Biochemist: Which surface of this Psychrobacter enoyl-CoA hydratase does the 75-residue minibinder cover?

The target is: MTYLAFYIAKQGKALDRIISMIDRSPYSHCELVIKNLGEQRYDCISSSHRDGGLRRKTIHMEPSHWVLIPVMCDIDYAVRWFNRRQNFKYDYLALIRTVIPGFYNPERRLFCSEACADMLELVDPASYGLRKLYKWALDNPAT

The starting binder is: LRELLKLFKANEKLMEQAFVKLDEYLNANSDDDDDYYGGNGDEDDPFEEYMIRLIMFLFERQKKIYKEIIEALAQ

Predicted starting complex, target first:
């Protein structure tokens, strides 16, 4: 079972507050969950400012800090997509471009929601901020 | 229009610089390697508050410049 996991911004720091304010949602980060490892541990792929960009890692997700929404995902596609881009960096401007279109998209830099949207094969992944991705997950239930 | 595009790009660069500076500050002051999103957000930090205000000001300015560009293109 795959999920989109959304971090609740008010549990975070100043950067999480800024992201939530710009995106106009209660969330500041998201992860594509490709495997439930049990005991609130998940195998995740996303672009993270704390981890310096795009990466795959195991995350312990306290239920009070995260909202998990089941989604349909071609896991093999998502993993191949990630493997081809492992040196991509985090891009704060990608968040801004989901709200205010930019004229140039920098290569090799990604925001968390953009990376997740791209791995889910959504059309125009650069247009997905956290609010739009959350709404998409609710509107496209896994079953 | 050409001047508006220059302002848009310049403001975008300022926003990027501000985000990078805040991120560097937060990483340098973080000791929570165990918690992915654990925060100690109890204390007011003047630098963090300044950076929030700066980034939000630049964001509002970027929206204004974008609106002016769209209006110029619509004529």
């Amino acid at each position: 079972m795959t999920y989109l996991a959304f971090y609740i911004a008010k549990q975070g720091k100043a950067l999480d507050r800024i992201i939530s304010m710009i995106d106009r949602s209660p969330y500041s980060h998201c992860e594509l969950v490709i495997k439930n490892l049990g005991e609130q541990r998940y195998d995740c792929i996303s672009s993270s400012h704390r981890d310096g960009g795009l990466r795959r890692k195991t995350i312990h997700m306290e239920p009070s800090h995260w909202v998990l929404i089941p989604v349909m995902c071609d896991i093999d596609y998502a993993v191949r997509w990630f493997n081809r881009r492992q040196n991509f960096k985090y891009d704060y401007l990608a968040l801004i471009r989901t709200v205010i279109p930019g004229f140039y998209n920098p290569e090799r830099r990604l925001f968390c929601s953009e990376a997740c949207a791209d791995m889910l094969e959504l059309v125009d992944p650069a247009s997905y901020g956290l609010r739009k991705l959350y709404k998409w997950a609710l509107d496209n239930p896994a079953t | 229009l050409r001047e508006l595009l220059k302002l848009f790009k310049a403001n975008e660069k300022l926003m990027e610089q501000a985000f990078v500076k805040l991120d560097e500050y937060l990483n340098a002051n973080s000791d929570d390697d165990d918690d992915y999103y654990g925060g100690n957000g109890d204390e007011d930090d003047p630098f963090e508050e300044y950076m929030i205000r700066l980034i939000m000001f630049l964001f509002e300015r970027q929206k204004k410049i974008y609106k002016e560009i769209i209006e110029a293109l619509a004529q």

Structural biologist: It covers a hydrophobic stretch running from target L15, I18 and I22 through Y92 and I96 to I100 and F103. Two binder helices lie along it, and the loop between them reaches a more polar patch around target H29, S48 and R50. Every structure and binding outcome here comes from computation, with no experiment behind it.

Biochemist: What do the binder replacements F19L and I52V do?

Structural biologist: The design ranks level with the start. In the first helix, binder F19 lies against target L15, I18, Y92 and I96, whereas leucine keeps only Y92. In the second, V52 holds target I18 but loses A14. New contacts, such as binder V20 with target Y92, may compensate. Neither replacement is kept.

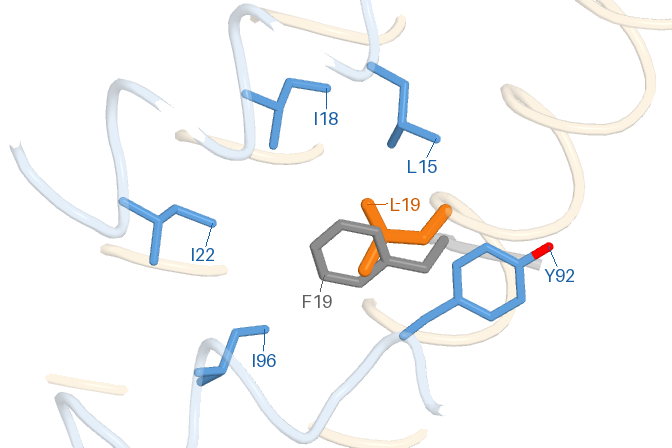
F19L beside target L15, I18, Y92 and I96, with the old side chain gray, the new one orange and target residues blue. The close-ups each come from a single predicted structure, whose polar contacts are dashed; the text counts only contacts that most of the models share.

Biochemist: And L5T, F8P and Y66I?

Structural biologist: That scores far below the start. The original side chains cover target I100, P101 and F103, and the variant cannot be placed reliably. Proline may disrupt the first helix, though its effect can't be separated from the others.

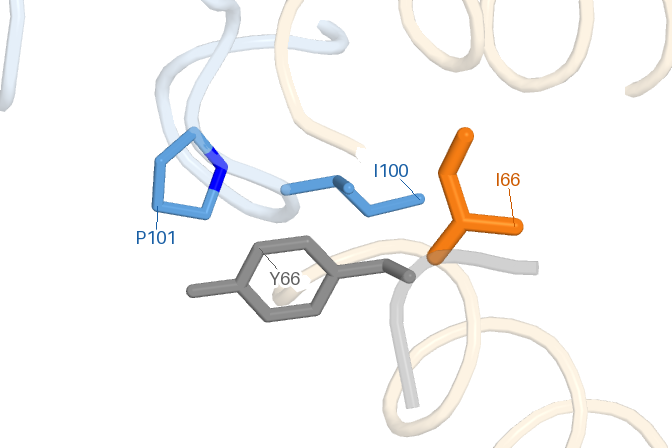
Y66I near target I100 and P101, with the variant laid onto the earlier pose.

Biochemist: How about L26W with D35E?

Structural biologist: The pair is predicted to be harmful. Binder position 26 trades target L15 for K13 and R50. In the binder loop, E35 still touches target R50 but loses the backbone hydrogen bond, and binder E16 loses its salt bridge to target R109. The larger side chains may fit this polar edge poorly.

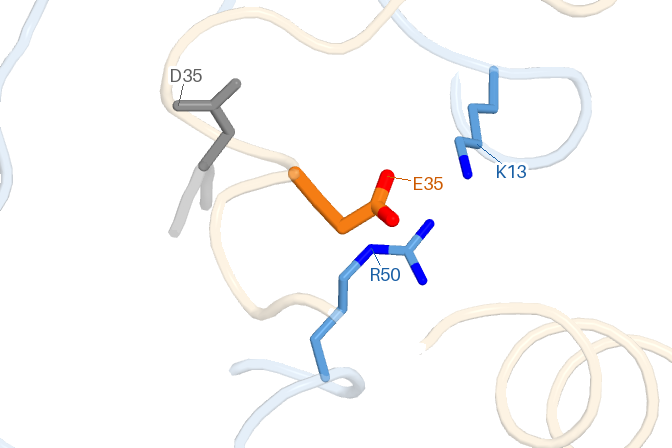
D35E near target K13 and R50, with the old binder laid onto the new pose.

Biochemist: What happens with M15Q, Y37V and K63Y?

Structural biologist: The design ranks far worse. Originally, binder M15 meets target I96, Y37 lies against target Y7 with a backbone hydrogen bond, and K63 rests on target I100. No dependable arrangement emerges for the variant, so a cost from putting polar glutamine on hydrophobic surface is only an inference.

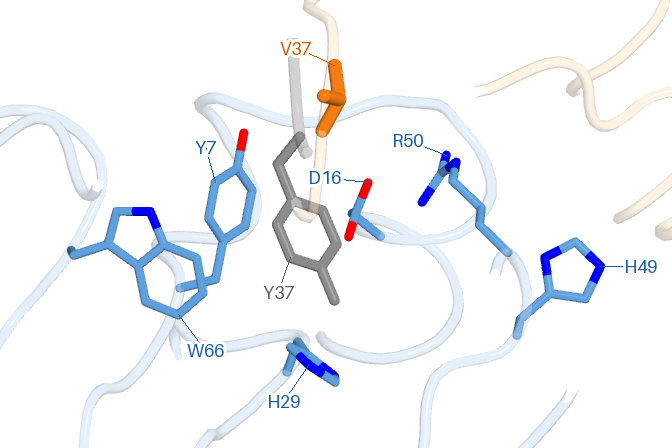
Y37V among target Y7, H29, R50 and W66.

Biochemist: And F19K, D23N and Q62R?

Structural biologist: Together they score far below the start. Binder F19 occupies a hydrophobic hollow, D23 hydrogen-bonds to target H49 and Y92, and Q62 touches target I100. The new contacts are too uncertain to read, but burying lysine's charge in that hollow is plausibly costly.

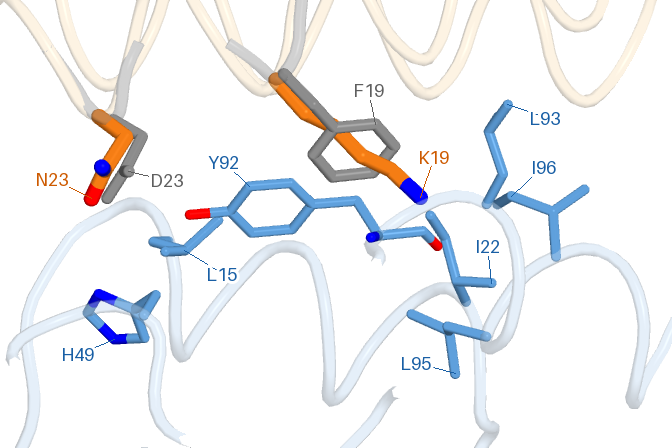
F19K and D23N laid onto the earlier pose, near target L15, H49, Y92 and I96.

Biochemist: Where does D35W with F59I land?

Structural biologist: It ranks far worse. Binder F59 spans target I22, I96, V99 and I100, which isoleucine may be too short to do, and tryptophan may crowd the loop where D35 bonds to target R50. Without a trustworthy model of the complex, either could be responsible.

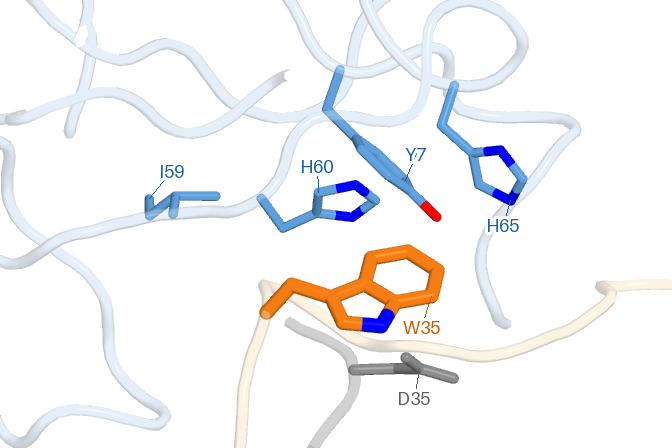
D35W with target Y7, I59, H60 and H65.

Biochemist: What about E12R and D32Q?

Structural biologist: They are predicted to be harmless, with no gain. Binder E12 touches target L93 and pairs with R97, while arginine turns to target F103. Binder Q32 only grazes target R50. Salt bridges to target R109 and R17 also vanish, suggesting that these charge pairs are dispensable or offset by new packing, such as binder M15 against target F103.

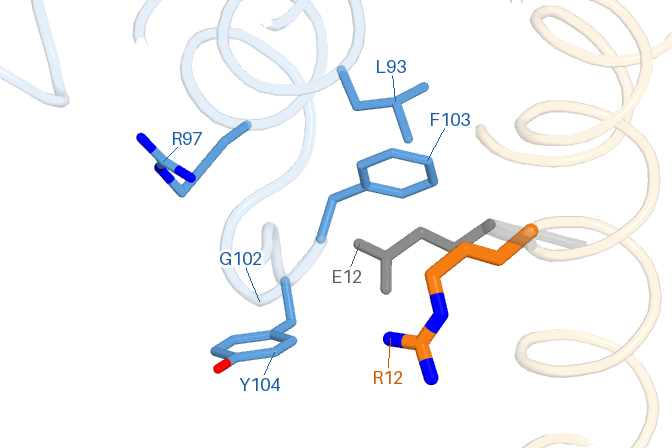
E12R beside target L93, R97 and F103.

Biochemist: And E12D, E16I and F19V?

Structural biologist: This design scores below the start. Binder positions 12 and 16 lose their salt bridges to target R97 and R109, and V19 reaches only target Y92. Leucine has that same limited reach without a penalty, so valine's smaller size, its poorer fit to a helix or the combined losses may matter.

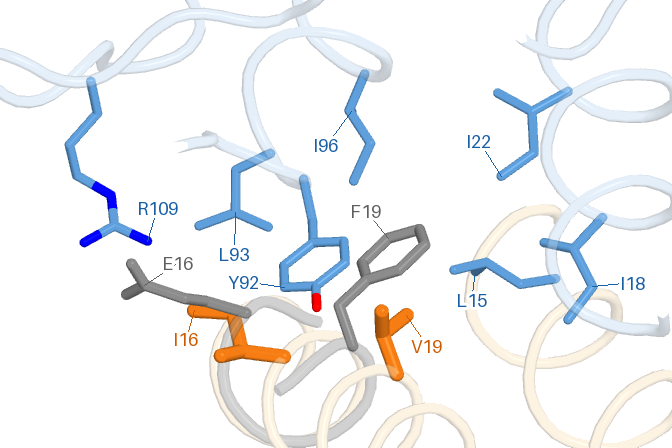
F19V and E16I near target Y92, L93, I96 and R109.

Biochemist: How do F19M, N27Q and F59Y fare?

Structural biologist: The ranking hardly moves. Binder M19 retains only target Y92, and Y59 keeps target I22 and I100 while losing I96 and V99. Binder Q27 now leans on target R50, V20 on target Y92 and D23 on target L15, perhaps balancing those losses.

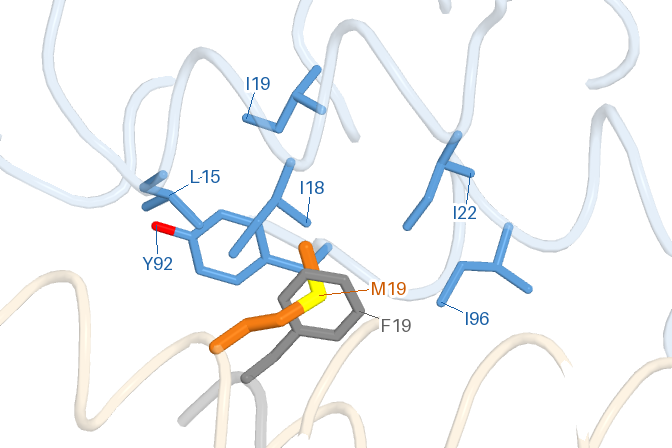
F19M among target L15, I18, Y92 and I96.

Biochemist: What comes of L22F with E49V?

Structural biologist: It scores alongside the start. Binder F22 extends from target L15 to A14 and I18, while V49 gives up the salt bridge to target R17. The gain and loss may cancel, or both may be minor.

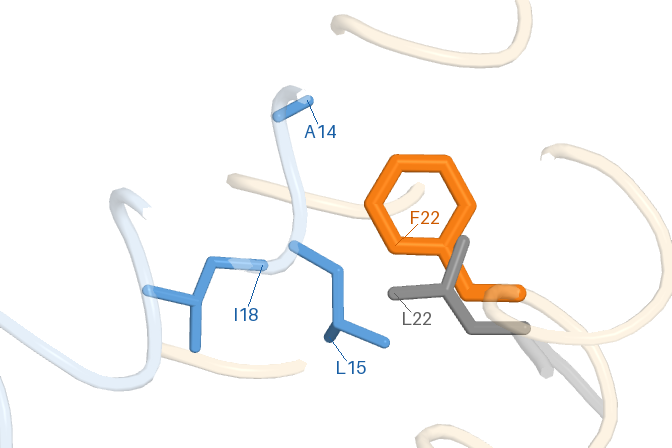
L22F beside target A14, L15 and I18.

Biochemist: And D23F with Y36F?

Structural biologist: That design ranks worse. Binder F23 still touches target H49 and Y92 but cannot hydrogen-bond to them. Binder Y36 bonds to target H29, S48 and R50 and lies against W66, whereas F36 makes no lasting contact. Polar groups seem useful here, though neither replacement is tested alone.

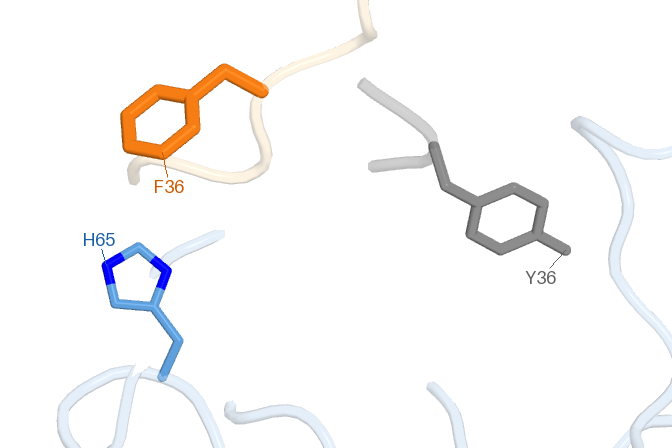
Y36F with target H65, the old binder laid onto the new pose.

Biochemist: What about M15Q, Y36R and G38Y?

Structural biologist: The set is predicted to be very harmful. It removes the methionine on target I96, the tyrosine at target H29 and S48, and a glycine near target Y7 that may help the loop turn. The variant's placement is uncertain, so the contacts cannot single out a cause.

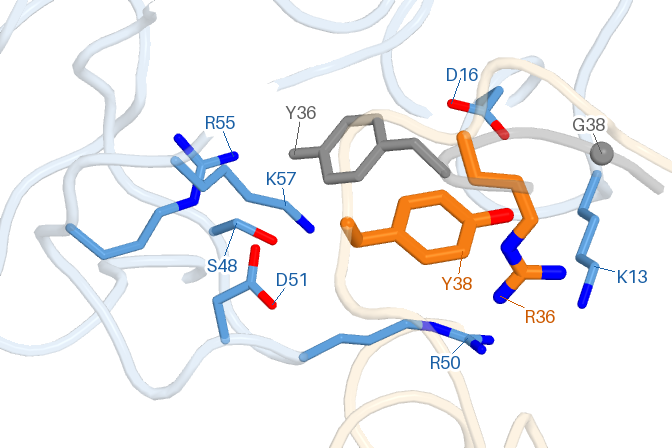
Y36R and G38Y with target K13, D16, S48 and R50.

Biochemist: How do E16D, D35S and E49Q compare?

Structural biologist: They rank about even with the start. Binder D16 loses target R109 and sits near the like-charged target D91, S35 loses the backbone bond to target R50, and Q49 leaves target R17. A new hydrogen bond from binder N27 to target R50 may compensate, but those salt bridges again look optional.

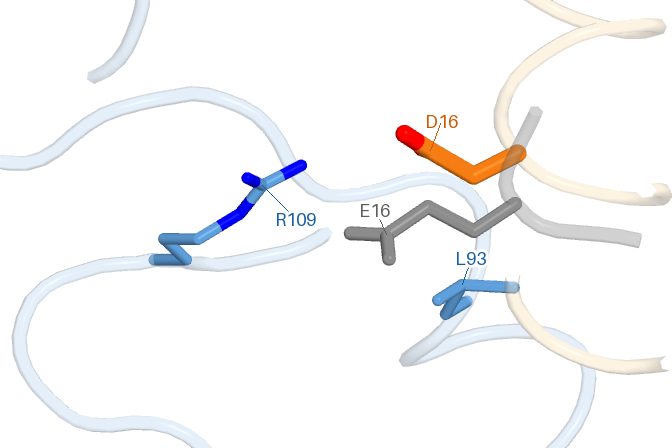
E16D beside target L93 and R109.

Biochemist: And L5V, E16A and N27Q?

Structural biologist: These are predicted to be harmless, leaving the start as the best design so far. Binder V5 falls short of target F103, A16 only brushes target L93, and position 27 stays at the fringe of target H49. The bridges to target R97 and R109 both go, so this edge appears tolerant.

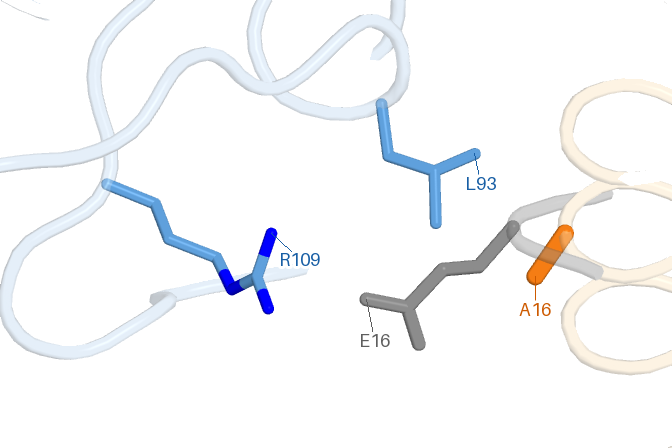
E16A near target L93 and R109.

Biochemist: What do L26E and F57G do?

Structural biologist: The design ranks better and becomes the best design so far, so both carry forward. Binder L26 simply rests against target L15. Glutamate lies along target K13, makes a backbone hydrogen bond there, and bonds to the backbone of target A14 and L15. A carboxylate suits the exposed amides at the start of a helix, which may outweigh losing binder E49's bridge to target R17. Binder position 57 has no lasting target contact either way, but an indirect contribution remains possible.

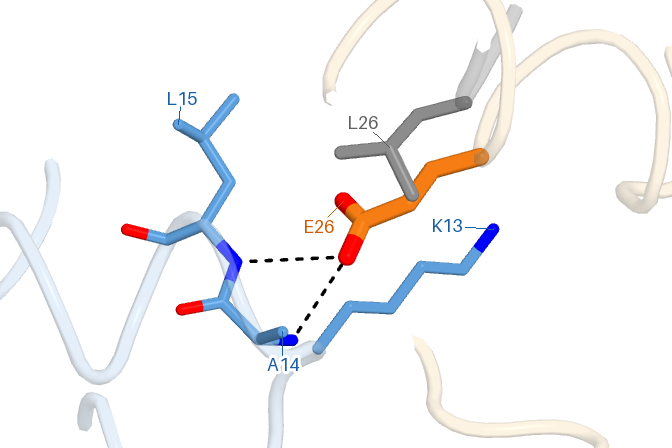
L26E beside target K13, A14 and L15.

Biochemist: On that background, what about M15L, F19Q and I52Y?

Structural biologist: They score far below the best design so far. The replaced residues cover target A14, L15, I18, Y92 and I96, and the variant finds no reliable position. Glutamine may be too polar for that surface, or tyrosine too bulky.

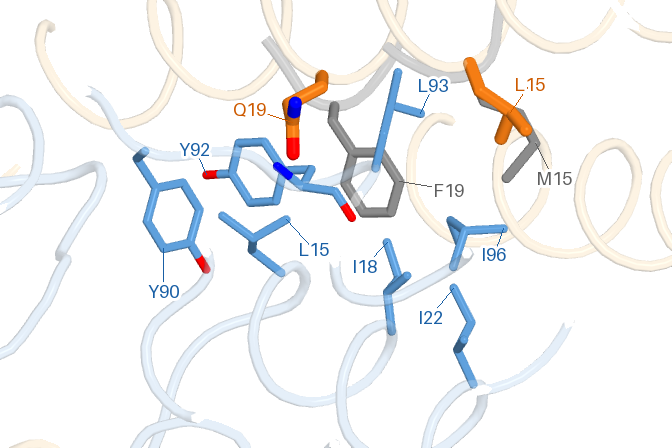
F19Q and M15L laid onto the earlier pose, near target L15, I18, Y92 and I96.

Biochemist: And V20I with N27K?

Structural biologist: The rank is essentially unchanged, and the pair is not kept. Binder I20 reaches target Y92, which valine does not steadily touch. K27 turns a glancing approach into a hydrogen bond with the target H49 backbone and packing against R50. The contacts don't explain why this brings no gain.

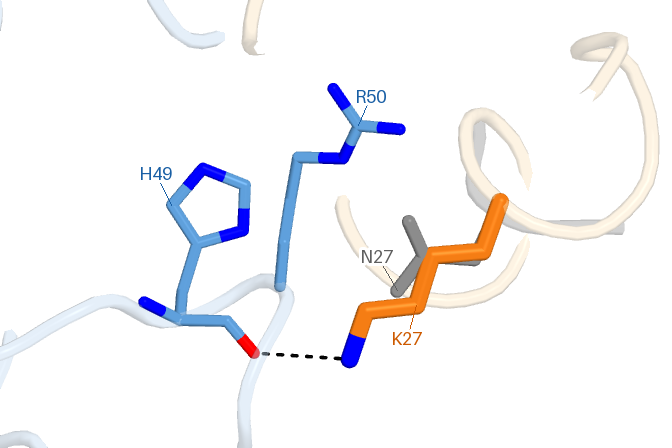
N27K beside target H49 and R50.

Biochemist: What about M15L and F19Q with binder I52 left alone?

Structural biologist: That ranks far worse, so the pair needs no I52Y to do harm. Binder L15 shifts from target I96 to F103, and Q19 hydrogen-bonds to target Y92 but abandons L15, I18 and I96. Binder E12 also leaves target L93 and R97. Poorer coverage of the hydrophobic center is a likely cause, though the two replacements remain entangled.

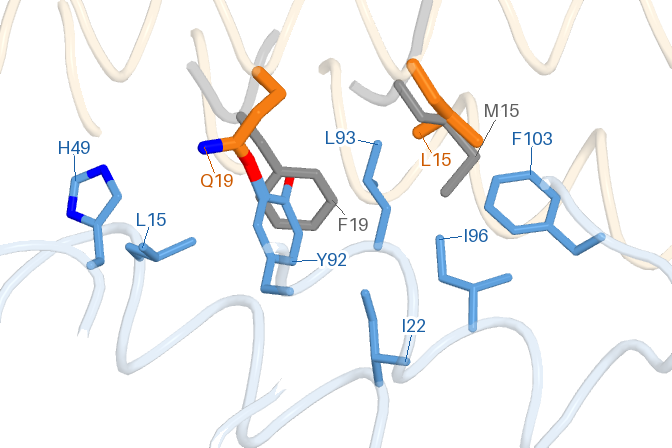
F19Q and M15L with target L15, Y92, I96 and F103.

Biochemist: How do V20I, G38A and D44F fare?

Structural biologist: They are predicted to be helpful, and all three are kept. Binder D44 has no steady partner, whereas phenylalanine settles against target A14 and R17, whose methyl group and long side chain can support a ring. Binder A38 skims target G12, K13 and H65 as well as Y7 and Q11, I20 grazes target Y92, and Y37 gains a hydrogen bond to target S48. Since V20I brings no gain alongside N27K, the loop replacements seem the likelier source, but none is isolated.

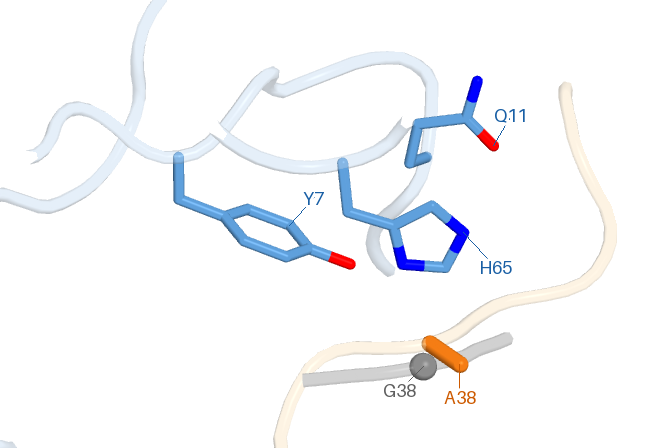
G38A near target Y7, Q11 and H65.

Biochemist: Which design is best overall?

Structural biologist: The one carrying V20I, L26E, G38A, D44F and F57G. It ranks far better than the start, and its interface is predicted with confidence.

Its sequence is: LRELLKLFKANEKLMEQAFIKLDEYENANSDDDDDYYAGNGDEFDPFEEYMIRLIMGLFERQKKIYKEIIEALAQ

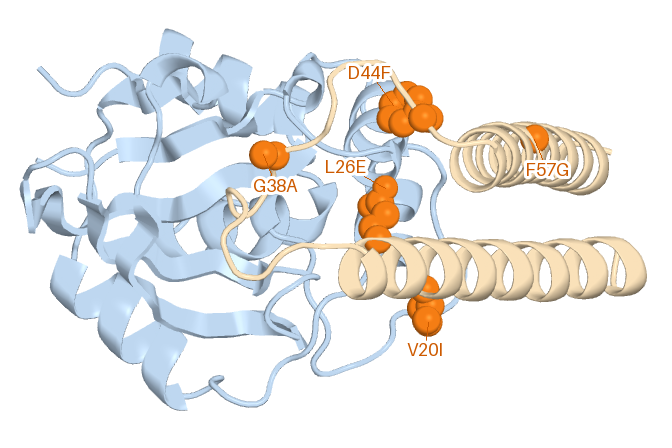
The whole final complex, with the target pale blue, the binder pale orange and side chains that differ from the start as orange spheres.

Biochemist: What does this target want from a binder?

Structural biologist: The predictions favor a hydrophobic center: binder M15 and F19 over target I96 and its neighbors, I52 at target I18, F59 between target I22 and I100, and F8 and Y66 around target I100 and F103. Leucine or methionine at 19 and tyrosine at 59 appear tolerable in the combinations tried.

Around that center, they favor hydrogen bonds from binder D23 to target H49 and Y92, from E26 to the backbone of target A14 and L15, and from tyrosines 36 and 37 into the patch at target H29, S48 and R50. An aromatic residue at binder 44 and a small one at 38 suit the loop, while the salt bridges from binder 12, 16 and 49 look negotiable.

They argue against polar or charged residues at binder 19, proline in the first helix, and giving up M15, D23 or the loop tyrosines, although each warning rests on replacements made together.